The target is yeast transcription initiation factor TFIID subunit 14, represented by this sequence: SVKGSVDLEKLAFGLTKLNEDDLVGVVQMVTDNKTPEMNVTNNVEEGEFIIDLYSLPEGLLKSLWDYVKKNT

The starting binder is a nanobody of 121 residues: QVQLVESGGGLVQAGDSLRLSCAASGLTISTYGLGWFRQAPGREREFVASISWDGRTSYGTDSVKGRFAISRDNAKNTMYLQMNSLKPEDTAVYYCAAILRGYNTGIVVYWGQGTQVTVSS

Predicted starting complex, target first:
């Protein structure tokens, strides 16, 4: 489960460990870099933000991994 | 190696029911959230339903809520989507997904390959 230089399984696990304040940063980062190919669901009515890591460009994945390492 | 394999799709008439299954191997589903997504030609992949490890459910739209029911059978390592009162607009490839959950966040870590559902009028 690697895309580019990023282990997606480790990234996913790290993302789930972030506290609420740090998760806001993830949402902002993904939203700011949204492209049509990205599969991201913001289900505000149910309070869910669902990210398909495989659909994210490699640069964004690297940025998310760096963010996870910094904040976990 | 993790695999999620969907089954139960097919061609049906409007008003019919279908039950989709998602069988997992290489993964024990009991600690994951699970979800169904769908993608119609020319459209982006759309969230349909999810179920947490402890059975809490969530649905993407009001149209789906009340017609579709997601469930899990941890003993069989399988998830289901019961689809009732099917409409032509439900026509899509349906994908199952394994989801790691954090606070207000779900991360899809594995996808199935999809099963086609076609609803004719």
């Amino acid at each position: 489960s690697v895309k580019g230089s990023v282990d997606l399984e480790k990234l996913a696990f790290g993302l789930t460990k972030l506290n609420e304040d740090d998760l806001v940063g993830v949402v902002q980062m993904v939203t700011d870099n949204k492209t049509p190919e990205m599969n991201v669901t913001n289900n505000v009515e149910e309070g869910e933000f669902i990210i398909d890591l495989y659909s994210l460009p490699e640069g964004l994945l690297k940025s998310l991994w760096d963010y996870v390492k910094k904040n976990t | 190696q993790v695999q999620l394999v969907e089954s139960g799709g097919g061609l049906v008439q409007a008003g019919d029911s279908l039950r989709l299954s998602c069988a997992a191997s290489g993964l024990t589903i009991s600690t994951y959230g699970l979800g169904w997504f769908r993608q119609a030609p020319g459209r982006e992949r759309e969230f349909v339903a999810s179920i947490s490890w402890d059975g809490r459910t969530s649905y993407g739209t009001d149209s789906v809520k009340g017609r579709f029911a997601i469930s899990r059978d941890n003993a069989k390592n399988t998830m289901y989507l019961q689809m009732n009162s099917l409409k032509p607009e439900d026509t899509a490839v349906y994908y199952c997904a394994a989801i790691l959950r954090g606070y207000n966040t779900g991360i899809v870590v594995y996808w199935g390959q999809g099963t086609q559902v076609t609803v004719s009028s």

Residues are numbered sequentially along each chain, without an antibody numbering scheme. The site combines a target strand, which includes E48 through D52, with helical residues such as E9, A12, L15 and L23. In the starting design, the binder's CDR3 loop pairs with that strand through backbone hydrogen bonds from its N104, G106 and V108 to target F49 and I51. Binder R101 forms a salt bridge with target E48, while the framework contributes contacts through R45, F47 and W111. All structures and binding outcomes here are computational estimates, and none has been measured.

Round 1 models S50L/Y59M in the binder's CDR2, and the pair appears to leave binding about the same. Binder S50 and Y59 only graze target E48 and N43, respectively, so there may be little to lose by exchanging their hydroxyl groups for nonpolar side chains. The variant cannot be placed reliably on the target, and the starting design remains the current lead.

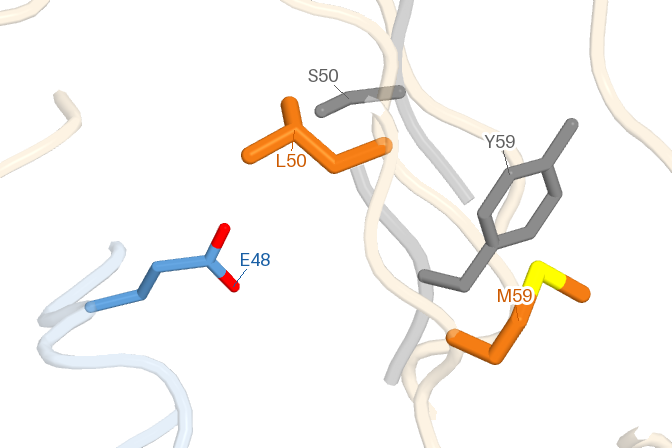
S50L/Y59M is shown near target E48, with old side chains in gray, new ones in orange and target residues in blue. Throughout, dashed lines are the polar contacts of just the one model drawn; the text goes by what most predictions agree on, which may be fewer bonds.

In round 2, predicted binding after the CDR3 substitutions L100F/I107V moves neither up nor down to any real degree. In the current lead, L100 rests on target A12, and I107 sits among target A12, L15, I51 and L53. One side chain grows and the other shrinks, but both stay hydrophobic, which may explain the tolerance. The new pose is uncertain, and neither substitution is kept.

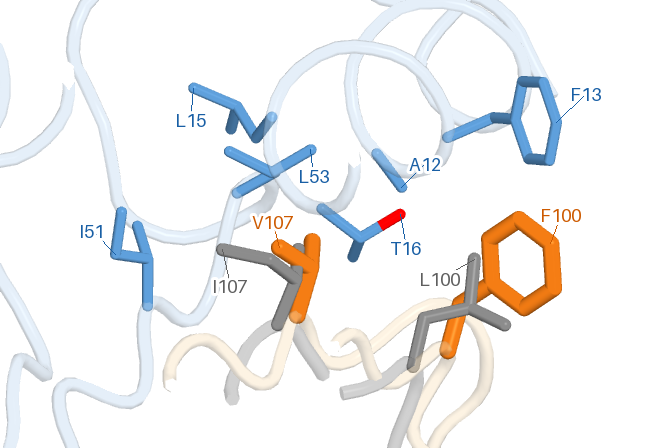
L100F/I107V is shown with target A12, F13, L15, T16, I51 and L53.

For the T105V variant of round 3, the predicted strength of binding grows greatly. Valine has nearly the shape of threonine, with a methyl in place of the hydroxyl, and both CDR3 residues lie against target L23. A hydrogen bond also appears between binder S50 and target E48. A fully nonpolar side chain plausibly suits the leucine better, at least while the loop sits this way. T105V is carried forward into the current lead.

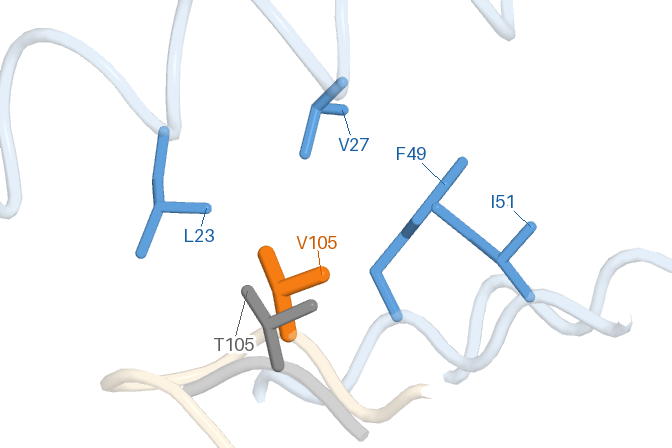
T105V is shown with target L23, V27, F49 and I51.

Round 4 changes the binder by G102A, and what follows in the prediction is stronger binding. Glycine at this CDR3 position only brushes target T16 and L23, whereas alanine settles against T16. The added methyl probably fills a small gap, and it may also limit the loop's flexibility. The current lead now carries G102A/T105V.

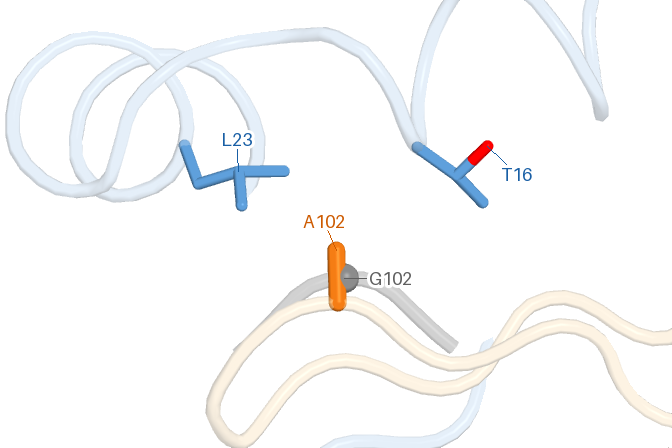
G102A is shown with target T16 and L23.

Round 5 assesses A102V, and the variant is computed to bind less strongly than the current lead. Valine keeps the contact with target T16 and reaches L23 as well, so the contacts alone do not explain the loss. Its branched side chain may be awkward in a space that suits a single methyl. Touching more of the target need not mean fitting it better, and alanine stays.

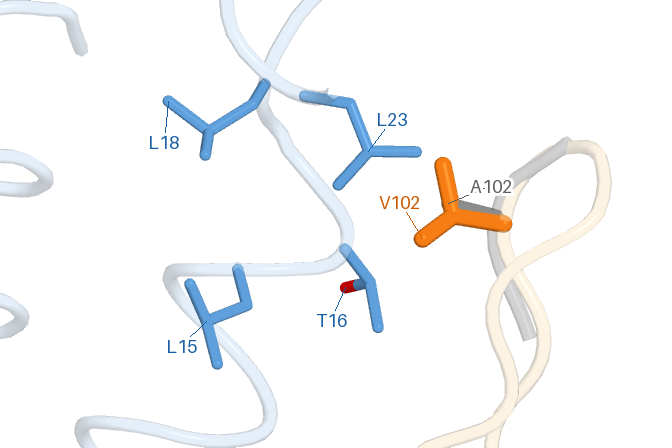
A102V is shown with target L15, T16, L18 and L23.

The reading on V108H, in round 6, is a large predicted loss in affinity. Binder V108 belongs to the paired stretch of CDR3, where its backbone hydrogen bonds to that of target I51. Valine favors an extended strand, and the larger, more polar histidine may unsettle that arrangement, although the variant yields no dependable pose to check this against. V108 is retained.

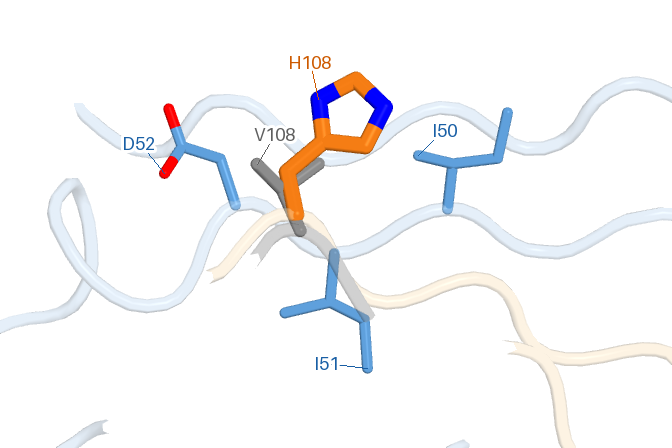
V108H is shown with target I50, I51 and D52.

What is modeled in round 7 is G106R, and it appears to impair binding. Arginine preserves this CDR3 position's backbone bonds to target F49 and I51, lies across target E48 and I50, and adds a salt bridge to E48. Elsewhere, binder S50 loses its hydrogen bond to E48, binder V105 shifts from target L23 to I51, and binder A102 picks up L23. These contacts give no clear cause. One possibility is that a second positive charge gains too little to pay for leaving water, since binder R101 already pairs with E48. The substitution is dropped.

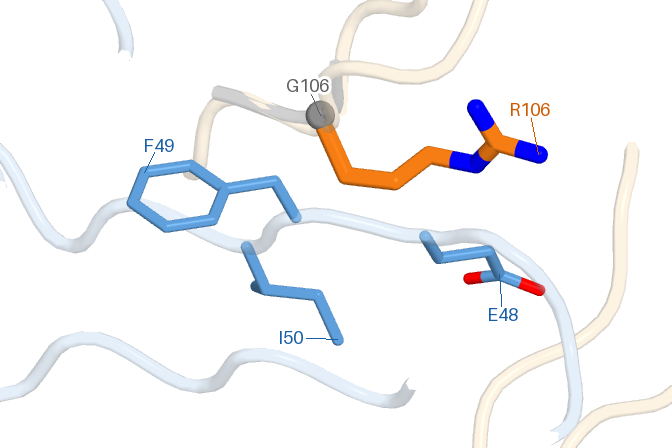
G106R is shown with target E48, F49 and I50.

Per the model, binding after T31N/G106L in round 8 moves upward relative to the current lead. Binder position 31, in CDR1, has no lasting target contact before or after. Binder L106 keeps the backbone pairing and covers target E48 and I50, as arginine does, but without a charge. Again binder V105 moves from target L23 to I51, and A102 takes up L23. Binder N104 gains a hydrogen bond to the backbone of target G47, while binder F47 leaves target T41 and binder S50 loses its bond to target E48.

Nonpolar packing by leucine is the likelier source of the gain, though neither substitution is tested alone. Both join the current lead.

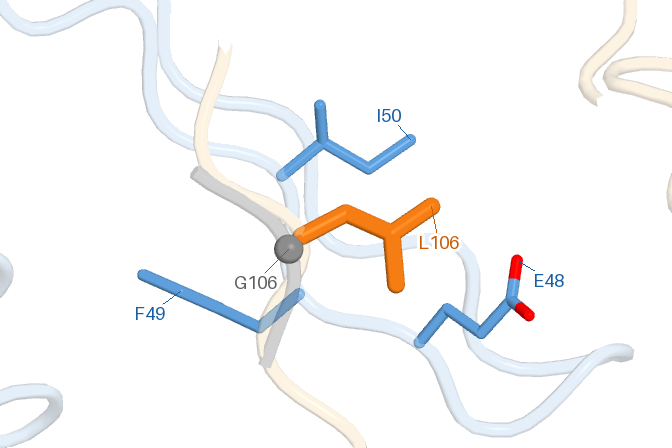
G106L is shown with target E48, F49 and I50.

For the V105T variant of round 9, the predicted strength of binding persists. Threonine touches target I51 just as valine does, although binder N104 loses its bond to target G47. Notice that this reverses the substitution that helps so much in round 3. Position 105 no longer lies against target L23, which suggests that the value of a side chain depends on the substitutions around it. The current lead keeps V105.

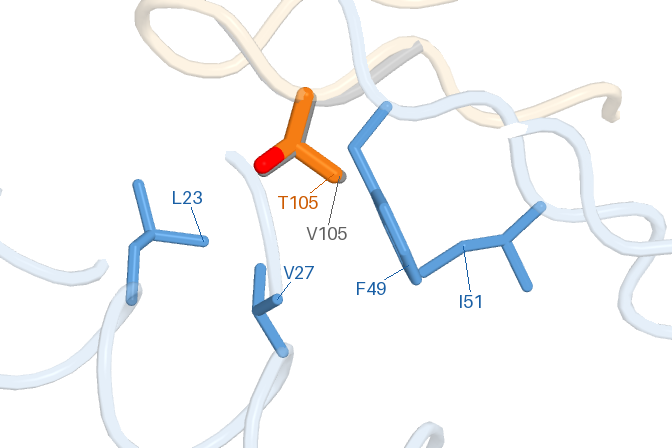
V105T is shown with target L23, V27, F49 and I51.

In round 10 the binder is changed by L100K, and the computed result is severely impaired binding. In the current lead, this CDR3 leucine covers target A12, F13 and T16, a largely nonpolar helix face. Lysine would bring a charge onto that patch, a likely penalty, though its actual placement is unresolved. Leucine stays.

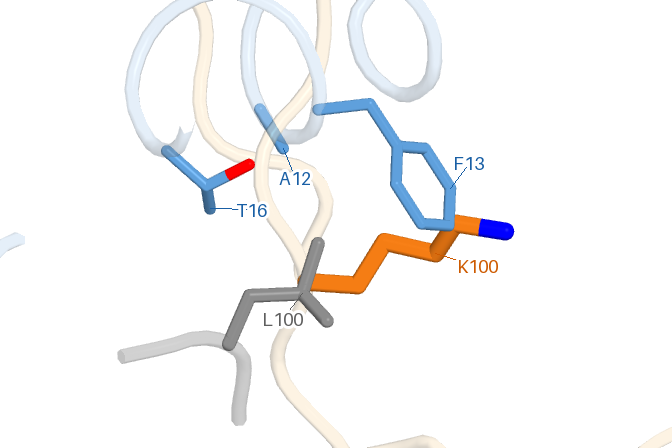
L100K is shown with target A12, F13 and T16, with the variant laid onto the earlier design's pose.

Round 11 assesses L100M, and this variant is expected to bind about as strongly as the current lead. Methionine holds on to target A12 and T16 while giving up F13. Like lysine it is long and flexible, but it is uncharged, which supports the inference that hydrophobic character matters more here than exact shape. The current lead is unchanged.

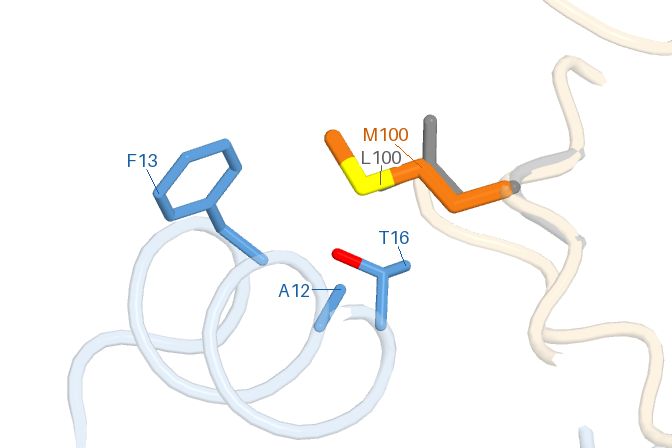
L100M is shown with target A12, F13 and T16.

The prediction for S50R/V109I, in round 12, is probably no real difference in affinity. In CDR2, R50 turns a glancing contact with target E48 into a salt bridge. In CDR3, V109 touches target A12 and has a backbone hydrogen bond to target Y54, whereas I109 spreads over target E9, A12 and F13 without that bond. Binder F47 also regains target T41. Gains and losses may cancel, but the pair does not let us separate them, and neither substitution is kept.

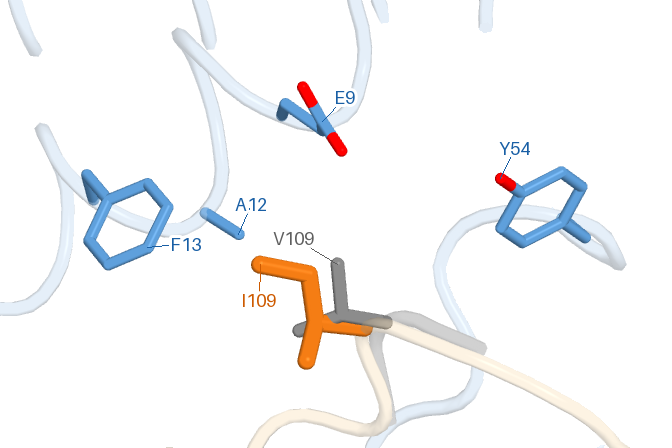
V109I is shown with target E9, A12, F13 and Y54.

Round 13 models Y110T, which appears to weaken binding. Tyrosine at this end of CDR3 both leans on target E9 and hydrogen bonds to it. Threonine makes no sustained contact, and neighboring binder V109 comes away from target A12. Both side chains carry a hydroxyl, but threonine presumably lacks the reach that the ring provides. Y110 is retained.

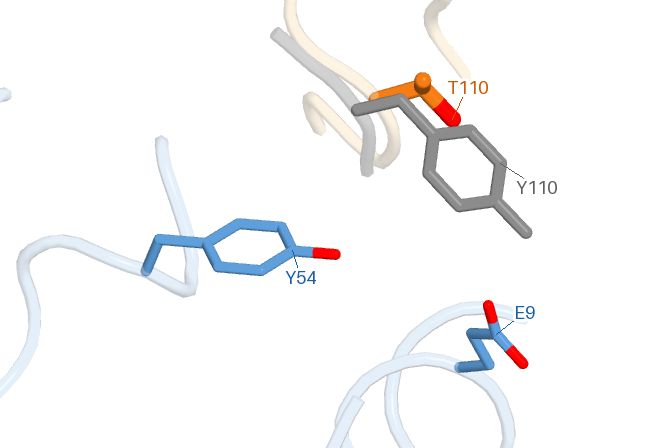
Y110T is shown with target E9 and Y54.

In round 14, modeled binding after S58Q moves sharply downward. This CDR2 serine sits against target E46 and hydrogen bonds to target E48, while glutamine merely skims E48. New contacts form elsewhere: binder Y32 bonds to target E9 and touches F13, and binder V108 pairs with the backbone of target L53. They evidently do not make up for what looks like a closely fitted polar contact, and serine stays.

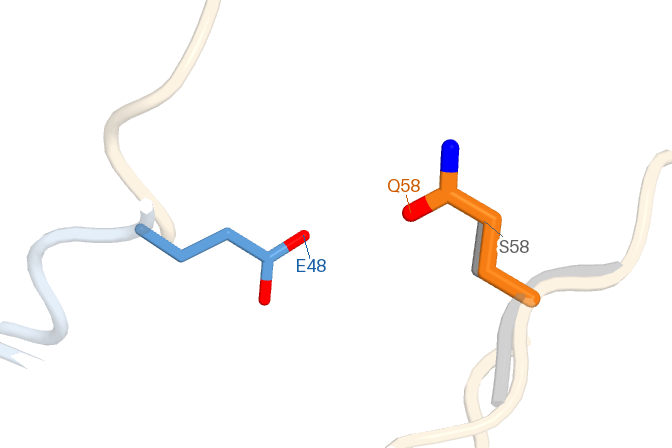
S58Q is shown with target E48, with the old binder laid onto the new pose.

For Y103F, in round 15, the computed strength of binding holds roughly steady. Either ring at this CDR3 position lies against target N19, E20 and L23. The substitution removes only the hydroxyl, so the ring seems to supply whatever this residue contributes. The current lead keeps tyrosine.

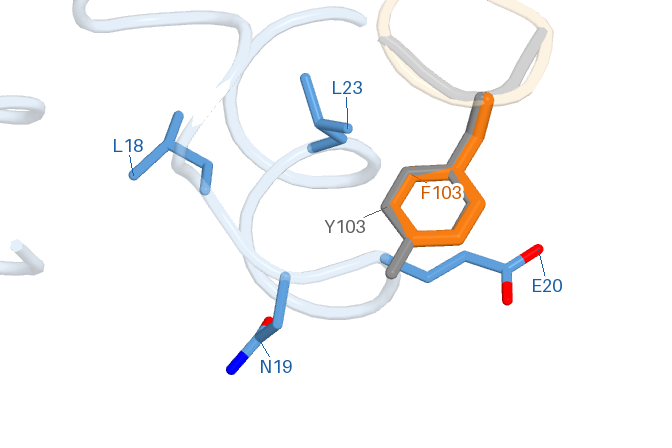
Y103F is shown with target L18, N19, E20 and L23.

Round 16 changes the binder by S58N/R101K, and what follows is a large drop in predicted binding. Binder N58 loses the serine's contacts with target E46 and E48. In CDR3, K101 gives up the arginine's salt bridge to E48 and only brushes target T16. Both substitutions look conservative, yet polar bonds depend on length and geometry as well as on chemical class. The loss cannot be assigned to either alone, and both are discarded.

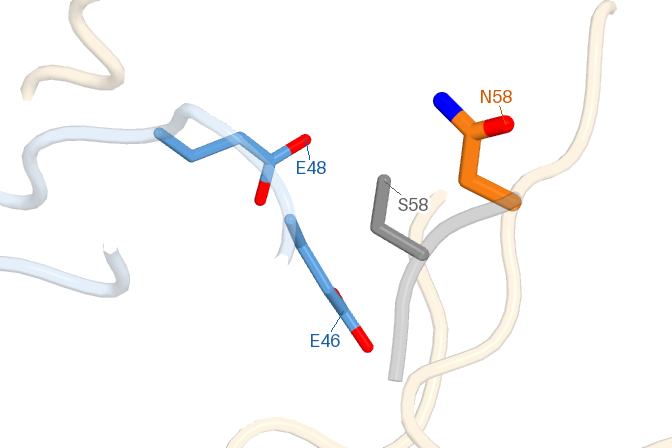
S58N is shown with target E46 and E48.

Round 17 assesses S58G/Y59V in CDR2, and the variant is predicted to bind far less strongly than the current lead. Glycine has no side chain to offer target E46 or E48. Binder Y59 has a backbone hydrogen bond to target N43, whereas V59 just grazes E46. The two effects are not separated, but every variant that replaces S58 loses its bond to E48 and fares much worse. The current lead stands.

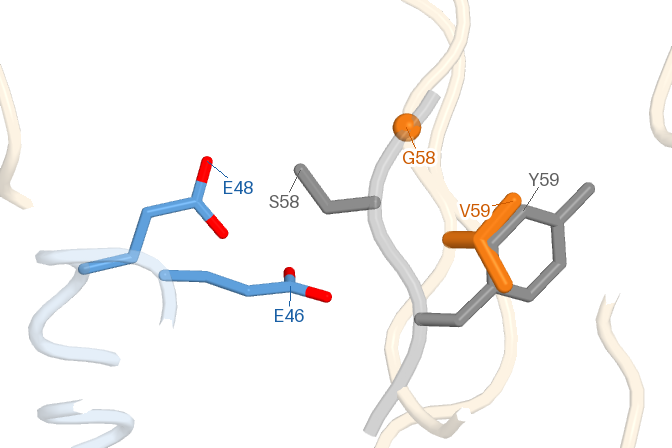
S58G/Y59V is shown with target E46 and E48.

The reading on L100G, in round 18, is a large expected loss in affinity. Where leucine covers target A12, F13 and T16, glycine scarcely reaches T16. Removing the side chain probably leaves the helix face uncovered and may loosen CDR3 as well. L100 is retained.

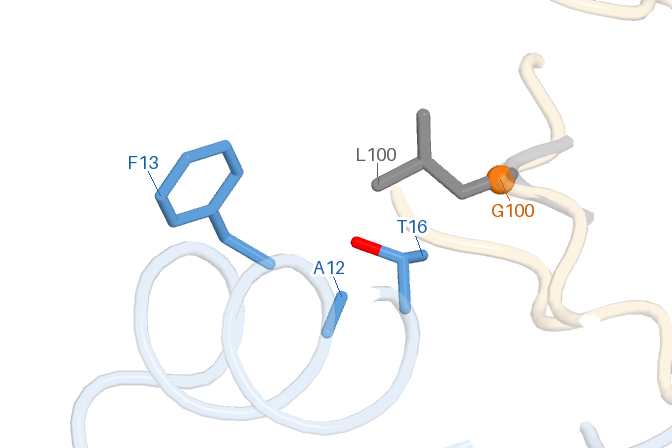
L100G is shown with target A12, F13 and T16.

The best design overall is the one from round 8, carrying T31N/G102A/T105V/G106L. It is predicted to bind far better than the start, and its interface is modeled with confidence. Its sequence is: QVQLVESGGGLVQAGDSLRLSCAASGLTISNYGLGWFRQAPGREREFVASISWDGRTSYGTDSVKGRFAISRDNAKNTMYLQMNSLKPEDTAVYYCAAILRAYNVLIVVYWGQGTQVTVSS

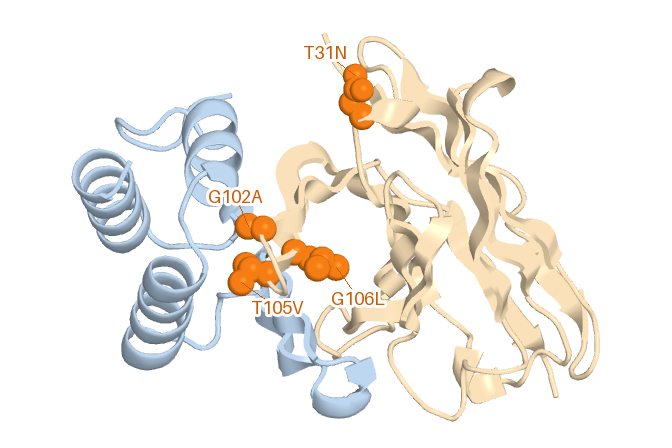
The whole final complex is shown with the target in pale blue, the binder in pale orange and the side chains that differ from the start as orange spheres.

Against this target, the predictions favor a CDR3 that pairs with the backbone of target F49 and I51 through binder positions 104, 106 and 108, with nonpolar side chains along that stretch. Leucine at 106 covers target I50, I107 reaches target A12, L15 and L53, and valine is preferred to histidine at 108. Valine at 105 helps greatly in the starting loop, though threonine does about as well in the final one. Facing the helices, the binder does best with a sizable hydrophobic residue at 100, either leucine or methionine, and a small alanine at 102, while tyrosine and phenylalanine serve alike at 103.

Around this core, the predictions favor keeping specific polar contacts: binder S58 and R101 with target E48, and binder Y110 with target E9, although R101 is never changed alone. They argue against positive charge at 100 or 106, glycine at 100, the bulk of valine at 102, a short side chain at 110, and replacing the serine at 58.